The target was an N-acetyltransferase from a Candidatus Bathyarchaeota archaeon.

Target sequence: MKRKLSVNVRFAEPKDLDFCVESDYDPVDKIVLKRKVEEEAVILAEVDRKLVGYLRIEYLWLNIPYLSVIGVNEEYQRKGIGTAMIEFLGRHLLKQGHKVLYSSSQANENGVSEIVEFAIR

Starting minibinder sequence: MRVYTIHVPPPPGTGLPAIRLYVFALDEEHDAEDEAERIAEELRENPEAYRAVVALMEALESGELDAFLEELARRQ

A model of the two together, with the target as the first chain:
Amino acid sequence: MKRKLSVNVRFAEPKDLDFCVESDYDPVDKIVLKRKVEEEAVILAEVDRKLVGYLRIEYLWLNIPYLSVIGVNEEYQRKGIGTAMIEFLGRHLLKQGHKVLYSSSQANENGVSEIVEFAIR
Amino acid sequence: MRVYTIHVPPPPGTGLPAIRLYVFALDEEHDAEDEAERIAEELRENPEAYRAVVALMEALESGELDAFLEELARRQ
């Protein structure tokens, strides 16, 4: 038996749609979400065949991939699952010809417009 | 995977929140830093584009996303 958490990351399939609806923001249009699943825009994480992570992207202005939703079940947080989903997404997007993935968050007004680099582990 | 972040203050007098832009470099040979700066400059110079990004974040209920992105950056 492994002492470390074993995480399986994969694209969502039609059978996962109920989990996707429960994991996305509320309310979400199930028909739109079904199409996102079919387009490989939804990624899931599993531990021991239990779905514990959810990630969805959007394509802004026709072709700019944007990380729009990410969540990990509370008891599985801070164990690298979110990063694993991002890395899986990154490999997929690179194969599709994308060089960058975007996202954004709200910040306070006191920040300085300065670029900062870090590495994901 | 390298990630670039840049703080983009809101247009003056709008009451909009500031944006922290994240750019994930998928290809190590691509100048993702230069691209991040170009996008940040567009947001600084174009209030309509800025408002669109804020509207997107609000529509997506971005709180869990925000927490994830901040934790990702902090752990580095």

All structures were computed, so every effect on binding described here is a prediction rather than a measurement.

## Step 1: A59→G

The substitution A59→G, in helix 2, gave a better predicted binder and became the running best. Alanine had grazed target Y25, whereas glycine grazed target D26 and P27. Nearby, binder L60 moved from target Y25 to D26, while binder E64 and the L65 backbone engaged Y25. The benefit may have come from these neighbours settling around a smaller, more flexible residue.

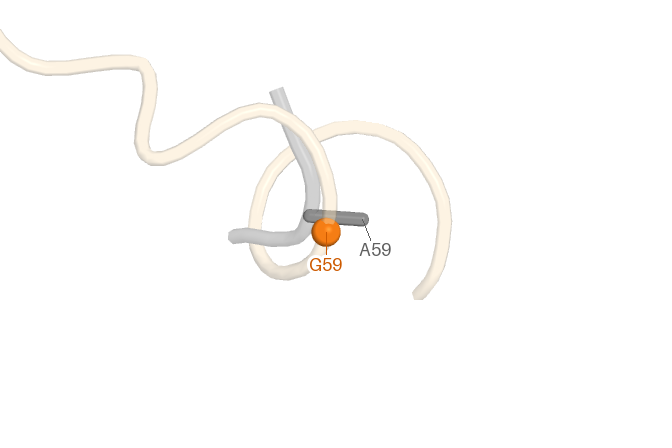
A59→G, with the old side chain gray and the new orange; target residues, blue in close-ups, are too distant to appear here. Only one of the repeated predictions is pictured each time, with dashes for its possible hydrogen bonds; some don't hold up in repeat predictions, and the text doesn't count them.

## Step 2: M57→Q

With M57→Q in helix 2, predicted binding was essentially unchanged, and the substitution was not kept. Glutamine lay against target S104 and S105, as methionine had, and added a hydrogen bond to S104. Lost backbone bonds from binder M1 and V3 to target I120 and F118 may have offset that gain.

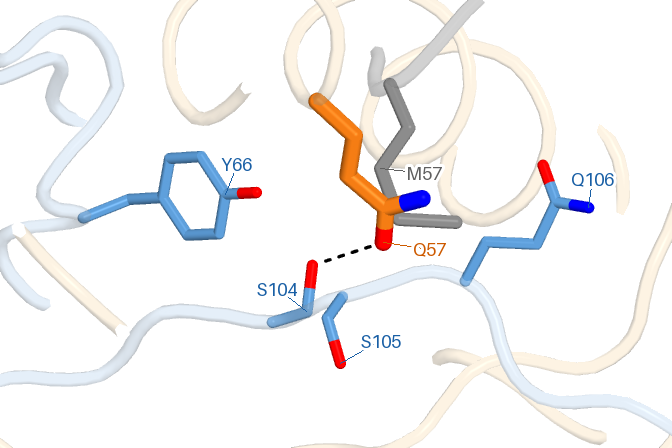
M57→Q beside target Y66, S104, S105 and Q106.

## Step 3: I6→P

Introducing I6→P into strand 1 produced a far poorer predicted binder. Isoleucine had rested on target S113 and I115, but proline only brushed S113, and binder M1 and V3 lost their backbone bonds to the target. Proline lacks an amide hydrogen and restricts the backbone, so it probably disturbed the strand's pairing.

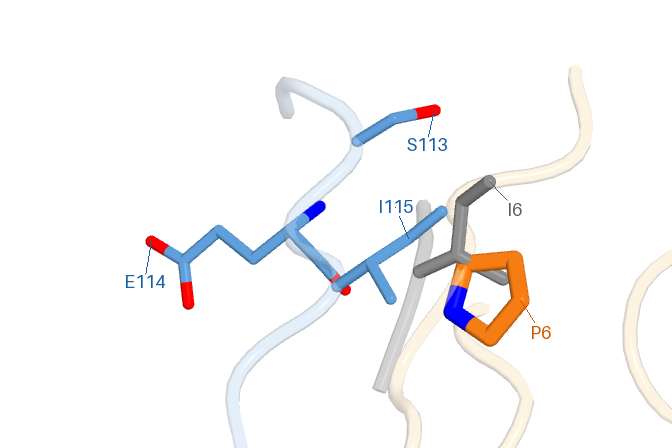
I6→P with target S113, E114 and I115.

## Step 4: D27→Y

D27→Y, in the loop after strand 2, made the design a poorer predicted binder. Tyrosine touched target L94 and K99 but could not reproduce aspartate's salt bridge to K99. Binder E35 also lost its hydrogen bond to target Y102, so the cost in this pose may not have come from charge alone.

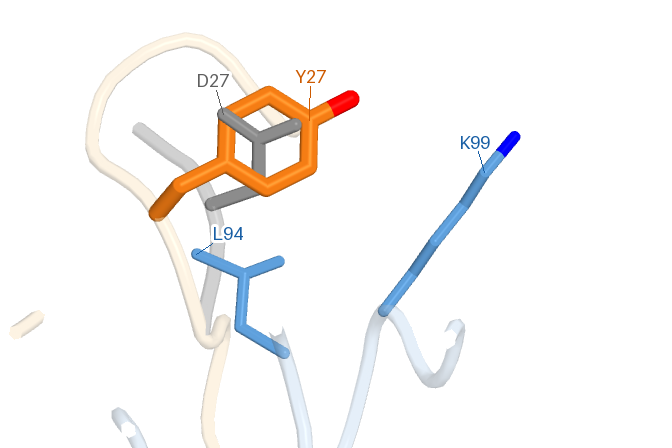
D27→Y near target L94 and K99.

## Step 5: L72→A

A much poorer predicted binder resulted from L72→A in helix 3. Leucine had nestled against target F118 and I120, whereas alanine scarcely reached F118. The short side chain presumably left this hydrophobic patch poorly covered.

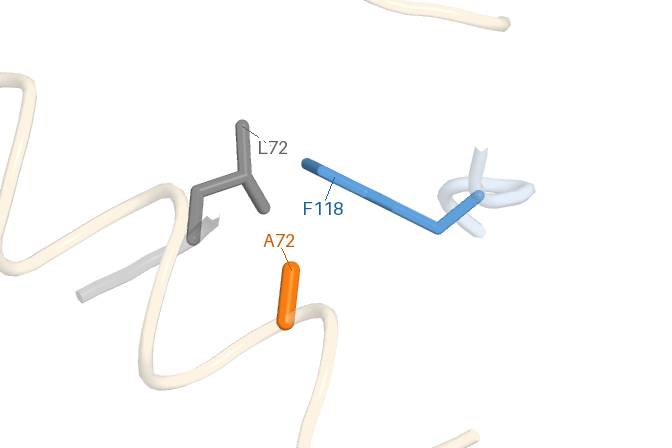
L72→A beside target F118, with the old binder superimposed on the new pose.

## Step 6: H7→T

The strand 1 variant H7→T was a poorer predicted binder than the running best. Threonine preserved the backbone bond to target S113, but lost histidine's hydrogen bond to the target N108 backbone and its contacts with G111 and V112. It was probably too short to reach across this loop.

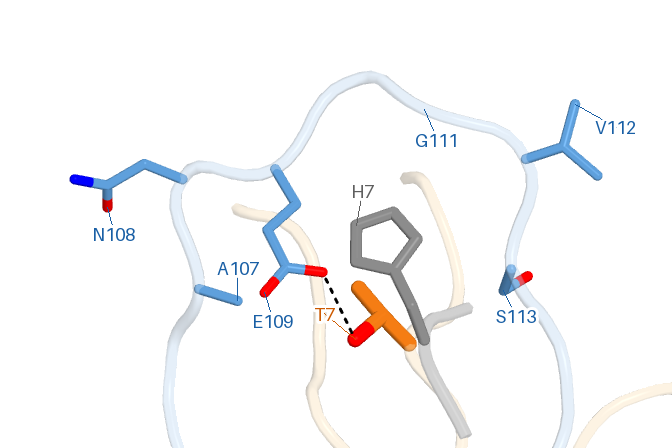
H7→T with target N108, G111, V112 and S113.

## Step 7: R2→K

R2→K, in strand 1, left the design a comparable predicted binder and was not adopted. Lysine retained the salt bridge to target E117 while giving up contact with A119, suggesting that either positive side chain could serve here.

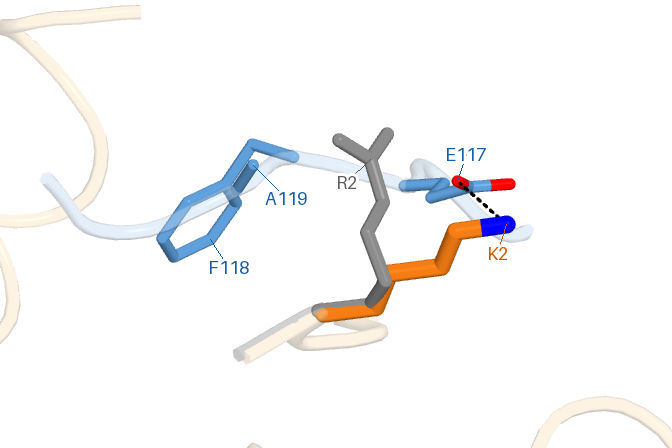
R2→K alongside target E117, F118 and A119.

## Step 8: H30→I + M57→Q + S62→L

Combining H30→I + M57→Q + S62→L, in helix 2 and two loops, yielded a poorer predicted binder. Isoleucine added target V100 to the existing K99 contact, glutamine again bonded to target S104, and leucine reached target S105 where serine had made no stable contact. However, the pose shifted and binder M1 left target I86 and I120. Since M57→Q alone had been neutral, the loop substitutions or the combination were the likelier cause.

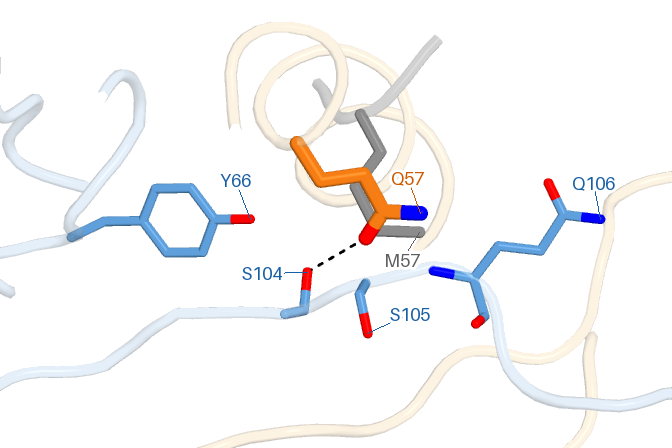
M57→Q among target Y66, S104, S105 and Q106.

## Step 9: T5→P + A18→P + L65→A

The design carrying T5→P + A18→P + L65→A was a far poorer predicted binder. In strand 1, P5 lost threonine's backbone bond to target V116 and its contact with F118. In helix 3, A65 lost leucine's hold on target Y25, L67 and S68. Loop residue P18 kept alanine's interactions with target A107 despite a shifted pose, which pointed to the other substitutions without separating them.

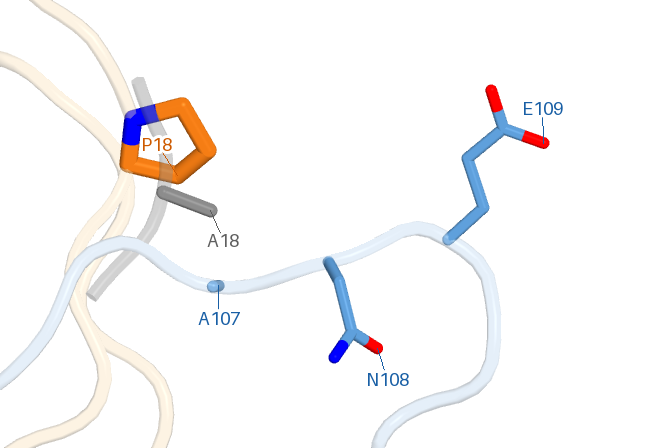
A18→P next to target A107, N108 and E109.

## Step 10: L65→F

On its own, L65→F in helix 3 gave a much poorer predicted binder. Leucine had fitted against target L67 and S68, with a backbone bond to Y25, whereas phenylalanine only skimmed target L67, I70 and S103. The site appeared to need leucine's shape, which a rigid ring could not supply.

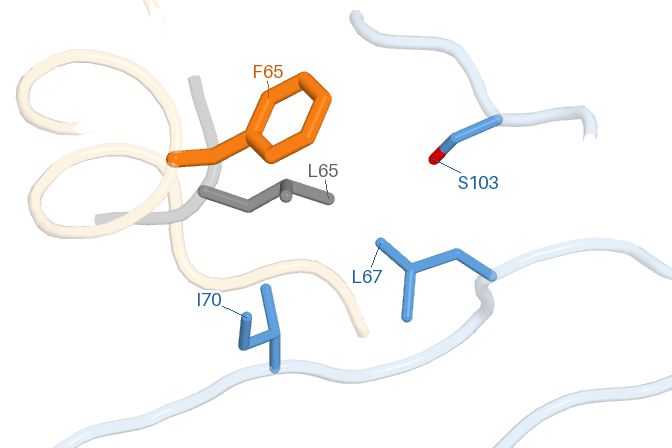
L65→F with target L67, I70 and S103, the old binder overlaid on the new pose.

## Step 11: T5→V

T5→V, in strand 1, led to a poorer predicted binder. Valine, similar in shape to threonine, still met target F118, but the backbone bond to target V116 disappeared. Removing the hydroxyl may have altered the strand's alignment indirectly.

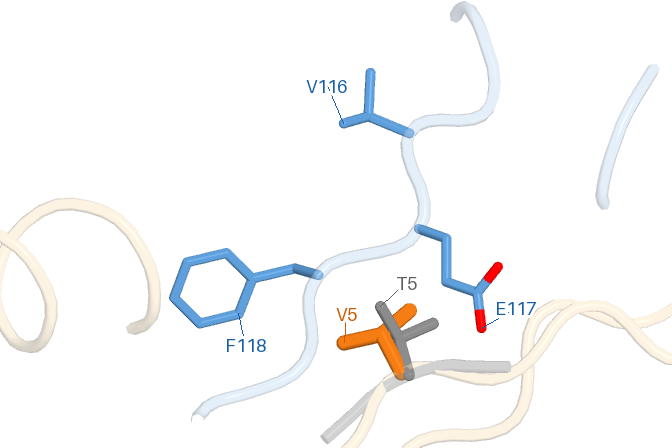
T5→V beside target V116, E117 and F118.

## Step 12: E37→P

Placing E37→P in helix 1 also made a poorer predicted binder. Both residues only grazed target I115, so the direct contacts did not explain the result. Proline may have distorted the helix, consistent with binder E35 losing contact with target V100.

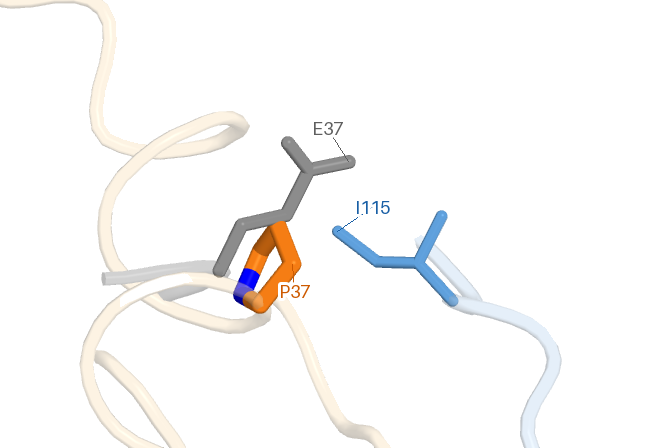
E37→P near target I115.

## Step 13: L21→V + F24→H + E64→Y

Together, L21→V + F24→H + E64→Y produced a far poorer predicted binder. In strand 2, V21 sat more firmly on target Y102, while H24 kept its interactions with target L101 but exchanged hydrophobic contact with I86 for a hydrogen bond to S103. In helix 3, Y64 lost glutamate's contact with target Y25. The pose shifted and binder M1 disengaged, and no single substitution could be blamed.

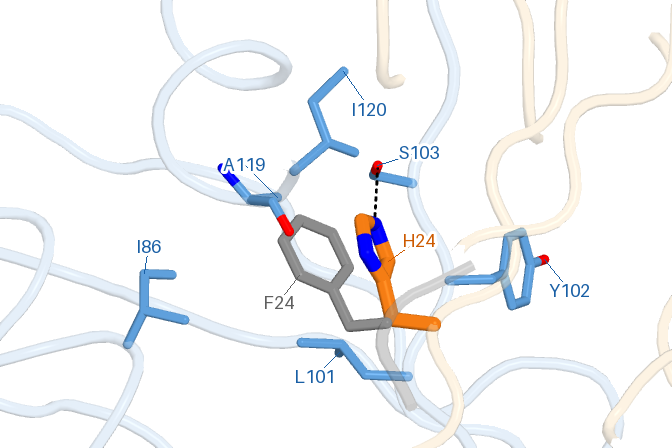
F24→H with target I86, L101, Y102 and S103.

## Step 14: V23→A + E42→R + L56→M

The set V23→A + E42→R + L56→M gave a better predicted binder and joined A59→G in the running best. In strand 2, A23 kept target Y102 but released V100. In helix 1, R42 lay against target W61, where glutamate had lacked a steady partner. In helix 2, M56 retained target Y66 and traded target L60 for E58.

The pose shifted, with binder M1 detaching while binder L21 gained target Y102 and binder Y22 hydrogen-bonded to target S105. Arginine's suitability for an aromatic face and the closer fit of strand 2 may both have helped, although no substitution was tested separately.

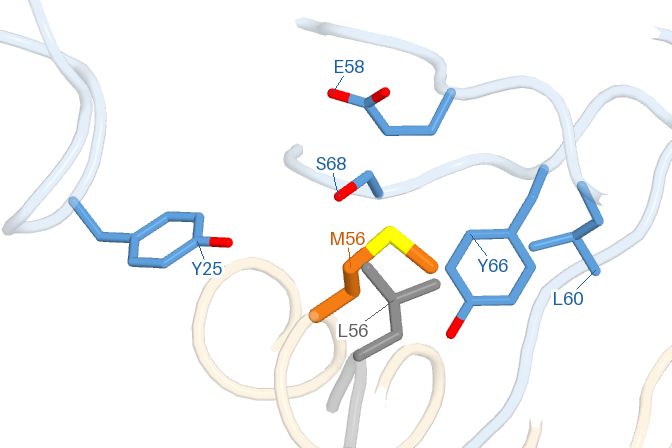
L56→M among target Y25, E58, L60, Y66 and S68.

## Step 15: Y22→R + H30→I + M57→E

Against the new running best, Y22→R + H30→I + M57→E was a far poorer predicted binder. In strand 2, R22 kept hydrogen bonds to target S103 and S105 but lost tyrosine's packing across S103 to S105. Loop residue I30 still met target K99, and E57 in helix 2 added hydrogen bonds along target S104 to Q106. These gains may have been outweighed by losing the ring and by looser contacts at binder L26 and D27.

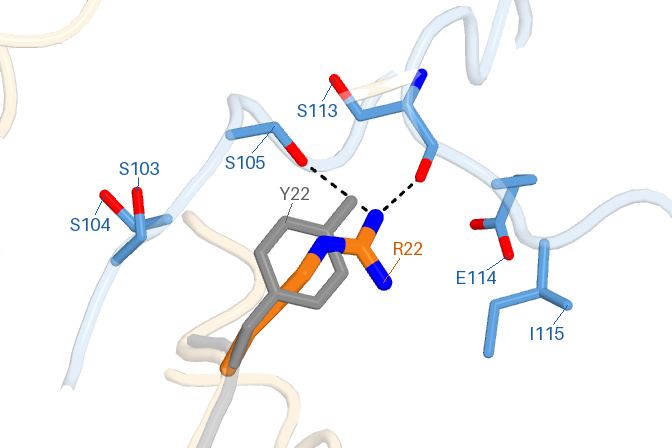
Y22→R with target S103 to S105 and S113 to I115.

## Step 16: D27→N + A32→H + E58→I

Neither a better nor a poorer predicted binder emerged from D27→N + A32→H + E58→I, so the running best stood. Loop residue N27 lost the salt bridge and backbone bond to target K99. H32 in helix 1 made fuller contact with target V100, and I58 in helix 2 stayed against target Y25. Gains and losses may have cancelled, or the salt bridge mattered little in this pose.

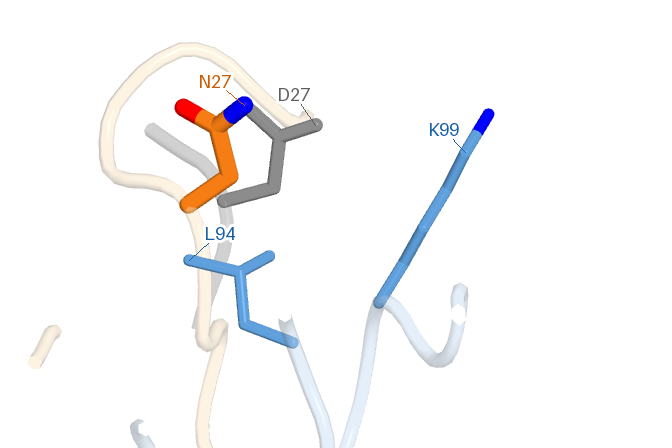
D27→N beside target L94 and K99.

## Step 17: D27→M + E35→D + F68→Y

Predicted binding stayed about level with D27→M + E35→D + F68→Y, which was not carried forward. Methionine exchanged the loop's interactions with target K99 for hydrophobic contact with target L94. D35 in helix 1 still engaged target V100 and Y102, while Y68 in helix 3 kept target T83 and I86 and added E87. The new contacts possibly compensated for the missing salt bridge.

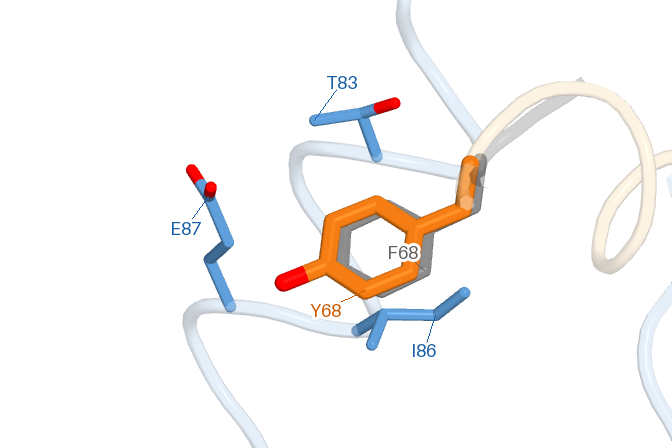
F68→Y against target T83, I86 and E87.

## Step 18: L26→W + E33→H + L43→E

L26→W + E33→H + L43→E made the design a much poorer predicted binder. Loop residue L26 had sat among target G90, L93, L94 and H98 to L101, with a backbone bond to K99. In a shifted pose, tryptophan kept only G90 and L101 of these and reached target I86 and E87. In helix 1, H33 met target I115 in place of a like-charge approach to E117, and E43 still touched target W61. Tryptophan's bulk was a plausible cause, though not an isolated one.

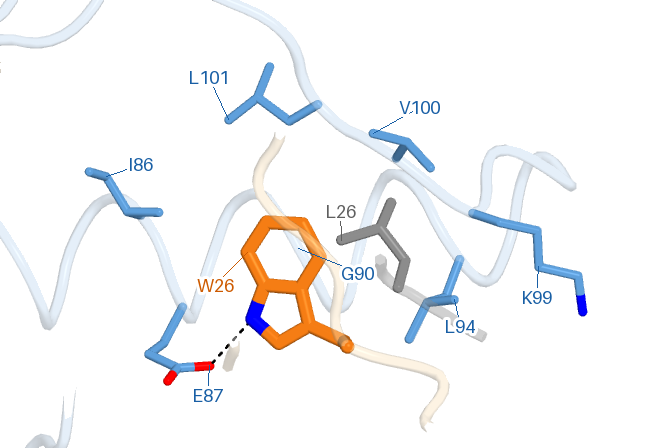
L26→W with target I86, E87, G90, L94, K99 and L101.

## The overall best design

The best design came from step 14 and carried V23→A + E42→R + L56→M + A59→G. It was a far better predicted binder than the start, with a confidently modelled interface.

Final sequence: MRVYTIHVPPPPGTGLPAIRLYAFALDEEHDAEDEAERIAERLRENPEAYRAVVAMMEGLESGELDAFLEELARRQ

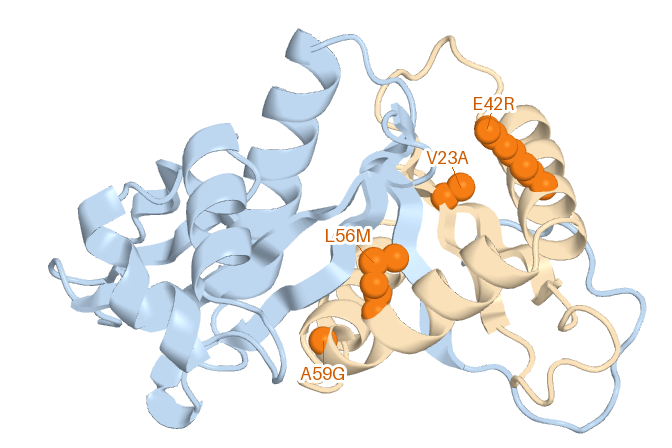
The final complex, with the target pale blue, the binder pale orange and side chains differing from the start as orange spheres.

The predictions favored a binder whose A18, R20, Y22, F24 and L26 paired through the backbone with target A107, S105, S103, L101 and K99. Aromatic rings at binder positions 22 and 24 and leucine at 26 appeared suitable, although their replacements were tested only in combinations. Binder I39, R42 and L43 gathered around target W61, M56 lay against target Y66, and glycine was preferred to alanine at binder position 59. In helix 3, leucine outperformed phenylalanine at 65 and alanine at 72.

The predictions disfavored proline in strand 1 or helix 1, as well as T5→V and H7→T. The evidence for binder positions 5 to 7 and 72 came from the earlier pose, however, and they were not among the final contacts. Extra hydrogen bonds at position 57 brought no predicted advantage in the designs tried, which suggested avoiding new polar contacts that come at the expense of backbone pairing or well-fitted hydrophobic side chains.